# Mutations in an antibody Fv modelled against a 2Fe-2S ferredoxin domain

The target is a 2Fe-2S ferredoxin-type domain-containing protein from Pseudomonadota. The site is a helical stretch and the loops beside it, presenting both hydrophobic and acidic side chains.

Target sequence: MPEVRVKGRDGTEQVLDAAEGTQLMETLRDSGLGVDGTCGGACSCGTCHVYVSAEWSARLPAKSEDEAMMLEALAEYVPLREGSRLSCQIRLEREVSGIVVEVAPAVE

Starting Fv: VH: EVQLVESGGGLVQPGGSLRLSCAASGYLFSYYGIHWVRQAPGKGLEWIGGIVAVLDLTIFSPKFKGRFTISADTSKNTAYLQMNSLRAEDTAVYYCARRDGGLAFGYWGQGTLVTVSS VL: DIQMTQSPSSLSASVGDRVTITCRASSSDDDSTYHWYQQKPGKAPKLLIYSASNLASGVPSRFSGSRSGTDFTLTISSLQPEDFATYYCQQANVLRKQRTFGQGTKVEIK

Modelled complex:
């Protein structure tokens, strides 16, 4: 099972086990870390914003145009960083086991 | 290529209401914040608030929350500033501006004058 | 709330002079960004410098910005006739919902 190393908004660090092939957003949402996933992974709400570590960010597929545009819209409400991703756009395969993320500030 | 055009300014009595429009072109309207900034005659710049249409979220300076509202119509690429309970001190040129990279206002309209006077 | 205080309020200078305008933030904030705008009479503001030191597209290289702590400086290395205007600094912080302008500095040509 892929592992996810996550730092919550309150600074709490956890290691989560995820089902292979699922979205990172689902693991974060189901673990009570304040990730809402309001649009259900449709890349249309930005509630699943995370900061991926620089090491892991380089190993992920590039952001789609839709993801990049939604992140630009979020810049009005939350800081963007180089590792900013929408966690609904990250599929948890074996290759990303041990991924390191921080949950970004809530939009409101 | 990016253009912002304000309209709807004019003379209004104290206690009145007015809606300003900011028509945008040359970019993907829904994904960039449109903000309102005003300037009283002979005075400096004052930020009011903004909207990002795709998120359907507004942000306001605490000073203006309550009397002013901001909305957008993506079918018209237009943002609106609704001003209610206007006072003489609301007399100003009102600009719309688009947020650019770095959180700066990179594009501005030419402004529309609102005069609140009996 | 953060305040941005500009200095001087106005100045007179000759073409070719080096002009320096300072803006001071009332408190330090690592998450804020800082910008400079030029405004000519009867016109909208124009972005000159973003994020303290980056020149905006199309702005002449005689304009530069720098930061030292809470002090922000706009410099015009050789003043030109088209540079008489009012200059504003601006702070922005999305988490604090703040966008605060300085009161402005009027630059007049002698």
């Amino acid at each position: 099972m892929p592992e996810v190393r996550v730092k919550g908004r309150d600074g709490t660090e956890q290691v989560l086990d995820a089902a292979e092939g699922t979205q990172l957003m689902e693991t974060l949402r189901d673990s009570g870390l304040g990730v809402d996933g309001t649009c259900g992974g449709a890349c249309s709400c930005g509630t699943c914003h995370v900061y991926v570590s620089a090491e892991w960010s380089a190993r992920l597929p590039a952001k789609s145009e839709d993801e990049a545009m939604m992140l630009e819209a979020l810049a009005e409400y939350v800081p963007l960083r180089e590792g900013s991703r929408l966690s609904c756009q990250i599929r948890l395969e074996r290759e990303v086991s041990g991924i390191v993320v921080e949950v970004a500030p809530a939009v409101e | 290529e990016v253009q912002l055009v304000e309209s709807g300014g004019g003379l209004v009595q104290p206690g009145g209401s007015l809606r300003l429009s900011c028509a945008a072109s040359g970019y993907l309207f829904s994904y960039y914040g449109i903000h309102w900034v005003r300037q009283a005659p002979g005075k400096g710049l004052e930020w009011i608030g903004g909207i990002v249409a795709v998120l359907d979220l507004t942000i306001f300076s605490p000073k203006f929350k309550g009397r002013f509202t901001i909305s957008a119509d993506t079918s018209k690429n237009t943002a609106y500033l609704q001003m209610n309970s206007l006072r003489a001190e609301d007399t100003a040129v009102y600009y719309c501006a688009r947020r650019d990279g770095g959180l700066a206002f990179g594009y501005w309209g030419q402004g529309t004058l609102v005069t609140v006077s009996s | 709330d953060i305040q941005m205080t500009q200095s001087p309020s106005s100045l007179s200078a000759s073409v070719g002079d080096r002009v320096t305008i300072t803006c001071r933030a009332s408190s330090s904030d690592d998450d804020s960004t800082y910008h400079w705008y030029q405004q000519k009479p009867g016109k909208a503001p124009k972005l000159l410098i973003y994020s303290a030191s980056n020149l905006a597209s199309g702005v002449p290289s005689r304009f530069s910005g720098s930061r030292s702590g809470t002090d922000f400086t706009l410099t015009i290395s050789s003043l030109q006739p088209e540079d008489f205007a009012t200059y504003y600094c601006q702070q922005a912080n999305v988490l604090r919902k703040q966008r605060t302008f300085g009161q402005g500095t009027k630059v007049e040509i002698k």

Numbering is sequential along each chain. All structures and effects described here come from computation, and none has been checked by experiment. Each candidate is built on, and compared with, the best design so far, called the parent.

In the starting model, heavy-chain CDR-H1 lies against target M69 and E72, while CDR-H2 covers target M70, A73, L74 and Y77. Light-chain CDR-L3 reaches target V78 and P79. Heavy-chain H35, heavy-chain R99 and light-chain R99 converge on target E76.

## 1. Heavy-chain L28→P

With heavy-chain L28→P in CDR-H1, the Fv is expected to be a stronger binder. Proline keeps leucine's contact with target M69, and nearby heavy-chain Y31 now also rests against target M70. Because proline restricts the backbone, it may hold the loop in a shape that suits these methionines. This candidate becomes the parent.

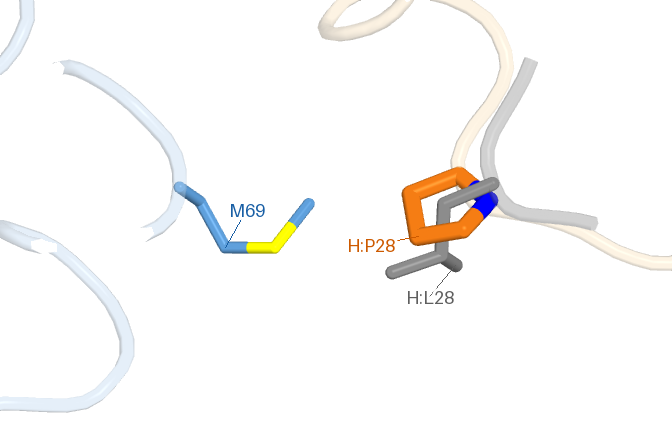
Heavy-chain L28→P beside target M69, with the old side chain gray, the new one orange and target residues blue. Here and below, any dashes link polar atoms that lie close in one sampled model; some don't hold up in repeat predictions, and the text doesn't count them.

## 2. Heavy-chain L57→V and I59→L

Together, heavy-chain L57→V and I59→L in CDR-H2 are predicted to be neutral. Position 57 keeps its backbone hydrogen bond and packing with target Y77, exchanging contact with target E108 for V107. Position 59 still meets target E76 and Y77, and light-chain K97 gains a hydrogen bond to the target E108 backbone. These conservative changes preserve the cover over the tyrosine, and the parent stays.

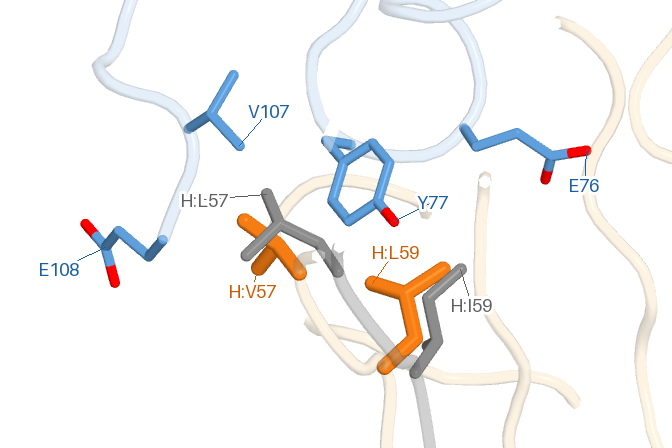
Heavy-chain L57→V and I59→L with target E76, Y77, V107 and E108.

## 3. Heavy-chain L55→R

Heavy-chain L55→R, also in CDR-H2, is predicted to be deleterious. Leucine sits on a hydrophobic patch formed by target M70, A73, L74 and Y77. Of these, arginine retains only Y77, reaching instead to target C45 and hydrogen-bonding to its backbone. That bond probably cannot repay the lost nonpolar packing, and the mutation is dropped.

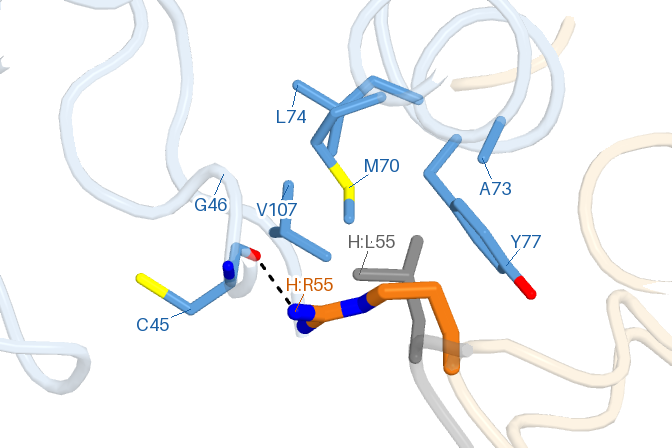
Heavy-chain L55→R among target C45, M70, A73, L74 and Y77.

## 4. Heavy-chain I59→V and light-chain V94→F

Combining heavy-chain I59→V with light-chain V94→F in CDR-L3 gives what is expected to be a weaker binder. Both positions lose their hold on target E76 and Y77. The phenylalanine lies on target V78 and P79, while light-chain L95 loses P79. Heavy-chain R99 and L103 gain contacts with target A75 and E76, respectively, apparently without compensating. This pair alone cannot show which mutation is responsible, and neither is kept.

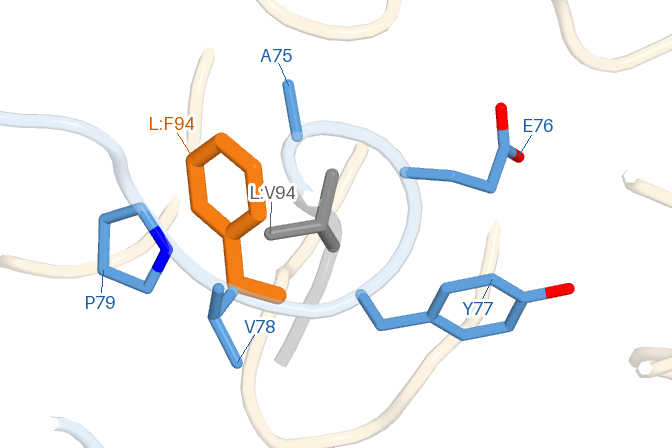
Light-chain V94→F with target E76, Y77, V78 and P79.

## 5. Heavy-chain G33→N

The candidate carrying heavy-chain G33→N in CDR-H1 is expected to be a much weaker binder. Glycine only grazes target E76, whereas asparagine packs against it and forms a hydrogen bond. However, heavy-chain Y31 loses target M70, and heavy-chain L55 shifts from target A73 and L74 toward C45. A side chain here may crowd the helix and disturb the neighboring packing. The parent is retained.

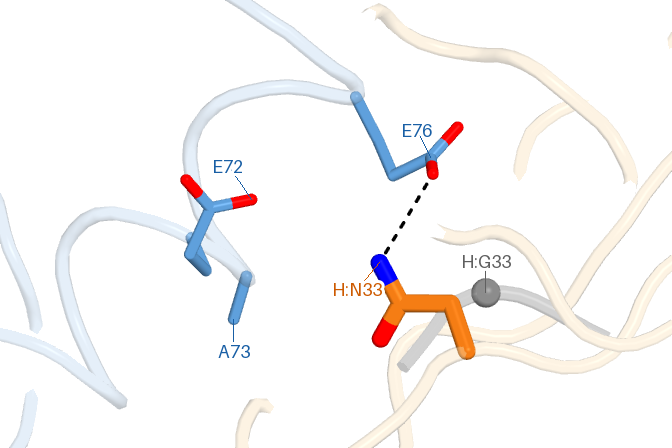
Heavy-chain G33→N near target E72, A73 and E76.

## 6. Heavy-chain L57→I and L103→F

Heavy-chain L57→I, paired with heavy-chain L103→F in CDR-H3, is expected to bind about as well as the parent. Isoleucine preserves the backbone hydrogen bond and packing at target Y77 but loses target E108. Phenylalanine turns a marginal contact with target A75 into a fuller one. Both changes may be too peripheral to matter, or they may cancel, and neither is carried forward.

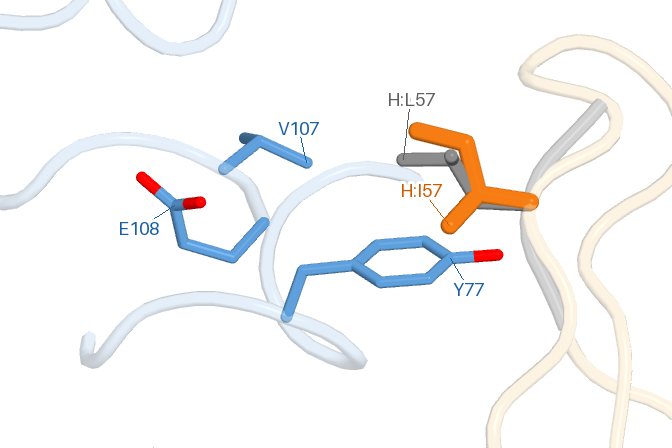
Heavy-chain L57→I with target Y77, V107 and E108.

## 7. Heavy-chain I59→V

On its own, heavy-chain I59→V is predicted to be neutral. Isoleucine lies against target E76 and Y77, while the shorter valine just brushes Y77, so this packing seems dispensable. The predicted loss in candidate 4 therefore probably comes from light-chain V94→F, alone or in combination with this mutation. The parent is unchanged.

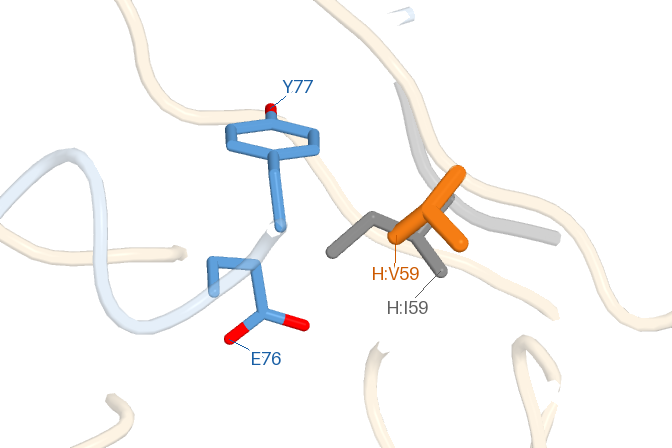
Heavy-chain I59→V beside target E76 and Y77.

## 8. Heavy-chain L103→W

Predicted binding changes little with heavy-chain L103→W. Where leucine hardly reaches target A75, tryptophan hydrogen-bonds to its backbone, and heavy-chain L57 picks up target V107. As with phenylalanine in candidate 6, a large ring is accommodated without evident benefit, suggesting that this edge of the site contributes little. The mutation is not kept.

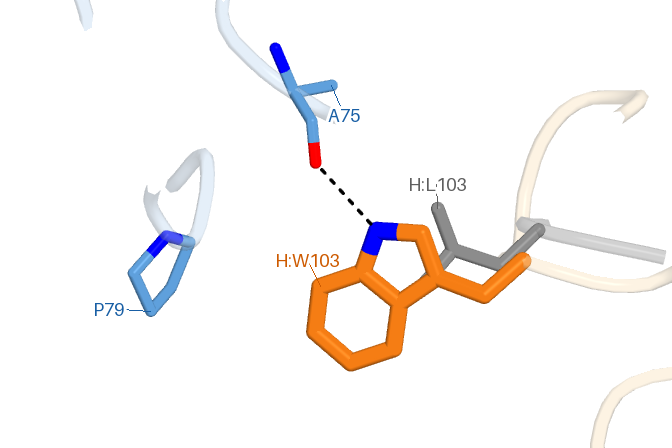
Heavy-chain L103→W near target A75 and P79.

## 9. Heavy-chain H35→R

A weaker binder is expected from heavy-chain H35→R in CDR-H1. Histidine's hydrogen bond to target E76 becomes a salt bridge, and packing on that residue persists, so the contacts do not explain the loss. With heavy-chain R99 and light-chain R99 already at this glutamate, another long, positive side chain may bring crowding or repulsion. Histidine stays.

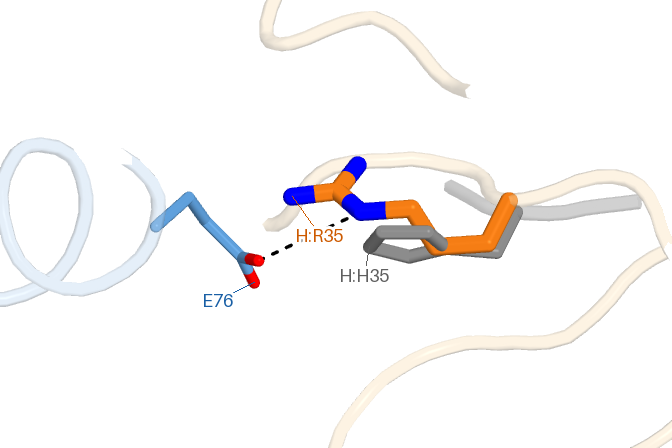
Heavy-chain H35→R at target E76.

## 10. Heavy-chain G33→N and light-chain V94→T

The pairing of heavy-chain G33→N with light-chain V94→T is predicted to be deleterious. This time asparagine hydrogen-bonds to target Y77 and the target A73 backbone, while heavy-chain V52 loses target E76. Threonine keeps valine's contacts with target E76, Y77 and V78, adding P79 and a hydrogen bond to the A75 backbone. The predicted loss is smaller than with asparagine alone, so threonine may offset part of it, although it is not examined separately. Both are discarded.

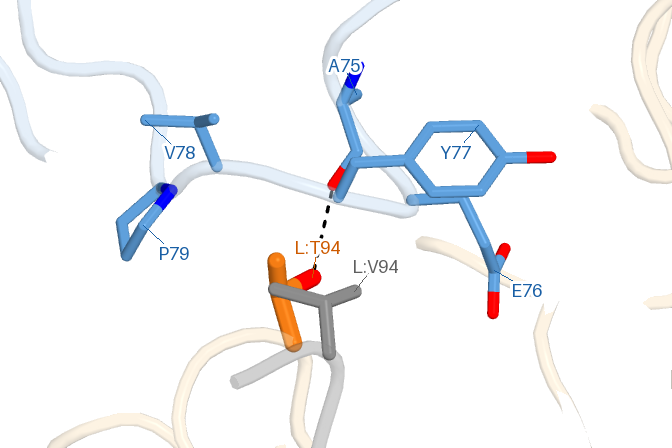
Light-chain V94→T along target A75, E76, Y77, V78 and P79.

## 11. Heavy-chain P28→A and L55→Q

Heavy-chain P28→A together with L55→Q is predicted to be strongly deleterious. The model cannot place this Fv on the target reliably, so no new contacts can be described. The pair removes the proline beside target M69 and puts a polar amide in place of the leucine covering target M70, A73, L74 and Y77. Candidates 1 and 3 suggest that either could hurt, but their shares are unknown. The parent stands.

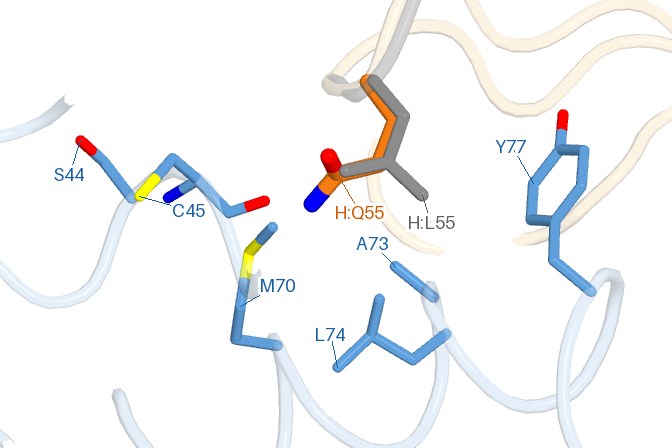
Heavy-chain L55→Q, with the variant laid onto the parent's pose, near target M70, A73, L74 and Y77.

## 12. Heavy-chain L57→F

With heavy-chain L57→F, the Fv is expected to be a weaker binder. The backbone hydrogen bond and packing at target Y77 remain, and contact with target E108 disappears. Valine and isoleucine also lose E108 in neutral candidates, so the contacts leave this result unexplained. The rigid ring may fit less comfortably than an aliphatic group, and leucine is retained.

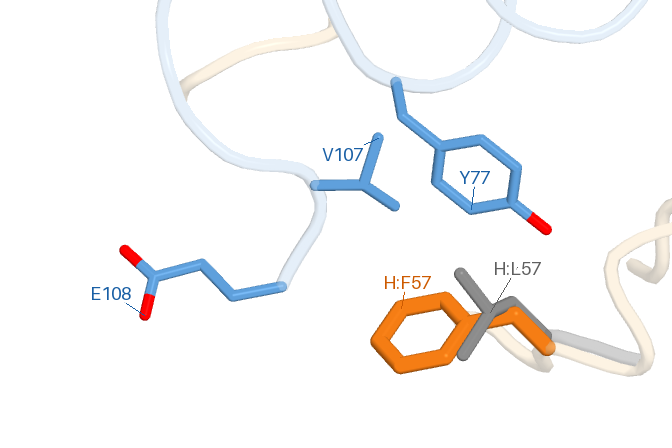
Heavy-chain L57→F with target Y77, V107 and E108.

## 13. Heavy-chain Y32→D

Heavy-chain Y32→D in CDR-H1 is predicted to be deleterious. Tyrosine touches target E72 only lightly in the parent, and aspartate makes no lasting contact. Negative charge near this glutamate is plausibly unfavorable, and the ring may also help support the loop. The mutation is rejected.

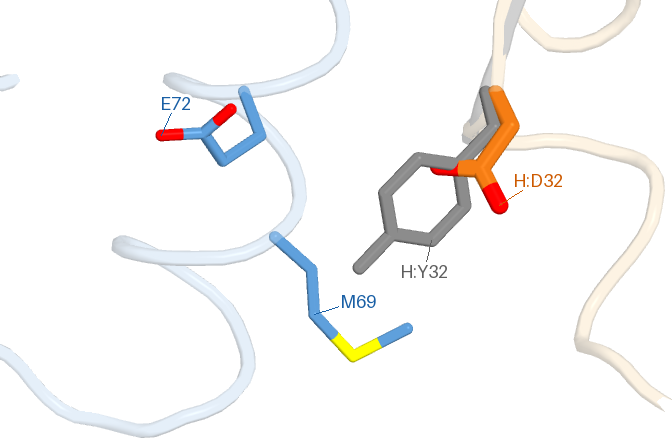
Heavy-chain Y32→D near target M69 and E72.

## 14. Heavy-chain Y31→A and R99→M

Heavy-chain Y31→A in CDR-H1, combined with heavy-chain R99→M in CDR-H3, is expected to yield a weaker binder. Alanine keeps target M69 but loses M70. Methionine still lies against target E76, but forfeits arginine's salt bridges to target E72 and E76 and its hydrogen bond to the E72 backbone. Gains elsewhere, including a heavy-chain G33 backbone hydrogen bond to target E76, appear insufficient. Either mutation could account for the loss, and neither is adopted.

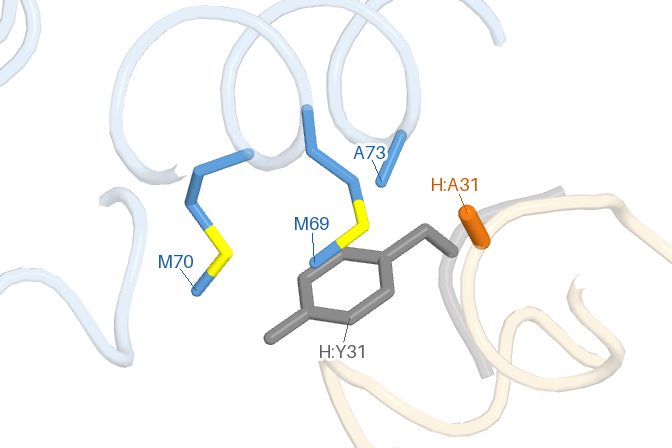
Heavy-chain Y31→A beside target M69, M70 and A73.

## 15. Heavy-chain G101→R and light-chain K97→R

Heavy-chain G101→R in CDR-H3 and light-chain K97→R in CDR-L3 are together predicted to be beneficial. Heavy-chain position 101 has no persistent target contact before or after. Light-chain R97 trades lysine's salt bridge with target E108 for packing on target Y77 and hydrogen bonds to the Y77 and V107 backbones, as its broad guanidinium group allows. These contacts offer a plausible explanation, but added positive charge near an acidic site could also help, and neither mutation is isolated. Both are kept.

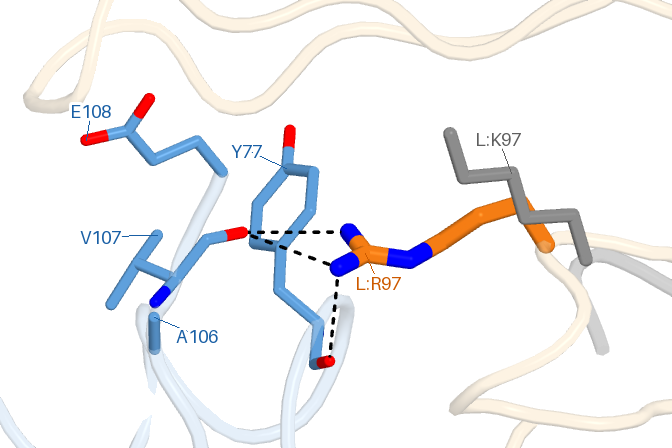
Light-chain K97→R with target Y77, A106, V107 and E108.

## The final design and what the target favors

Candidate 15 is the best overall, carrying heavy-chain L28→P, heavy-chain G101→R and light-chain K97→R. It is expected to be a much stronger binder than the starting Fv, although its modelled interface is only moderately confident.

Final Fv: VH: EVQLVESGGGLVQPGGSLRLSCAASGYPFSYYGIHWVRQAPGKGLEWIGGIVAVLDLTIFSPKFKGRFTISADTSKNTAYLQMNSLRAEDTAVYYCARRDRGLAFGYWGQGTLVTVSS VL: DIQMTQSPSSLSASVGDRVTITCRASSSDDDSTYHWYQQKPGKAPKLLIYSASNLASGVPSRFSGSRSGTDFTLTISSLQPEDFATYYCQQANVLRRQRTFGQGTKVEIK

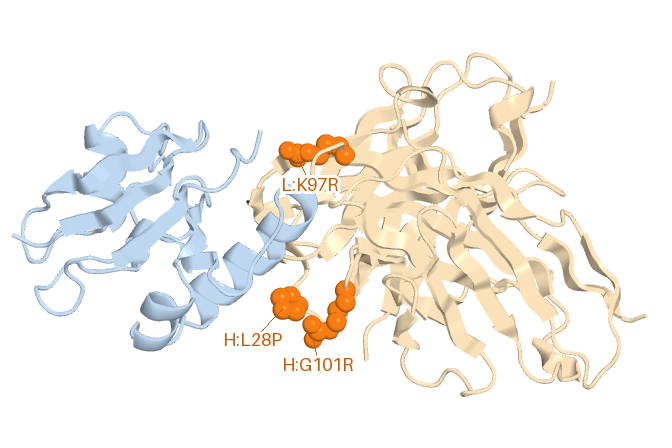
The final complex, with the target pale blue, the Fv pale orange and side chains that differ from the start as orange spheres.

The predictions favor nonpolar cover for the helix: proline at heavy-chain 28 beside target M69, and leucine at heavy-chain 55 across target M70, A73, L74 and Y77. Around target Y77, they favor an aliphatic residue at heavy-chain 57, compact valine at light-chain 94 and, with less certainty, arginine at light-chain 97. Target E72 and E76 appear well served by heavy-chain R99, with heavy-chain H35 and light-chain R99 also holding E76. Heavy-chain 59 and 103 tolerate the hydrophobic alternatives examined.

The predictions disfavor polar replacements at heavy-chain 55, aspartate at heavy-chain 32, arginine at heavy-chain 35, and phenylalanine at heavy-chain 57 or, probably, light-chain 94. They also favor keeping glycine at heavy-chain 33, where asparagine's added hydrogen bonds do not appear to repay the packing it disturbs.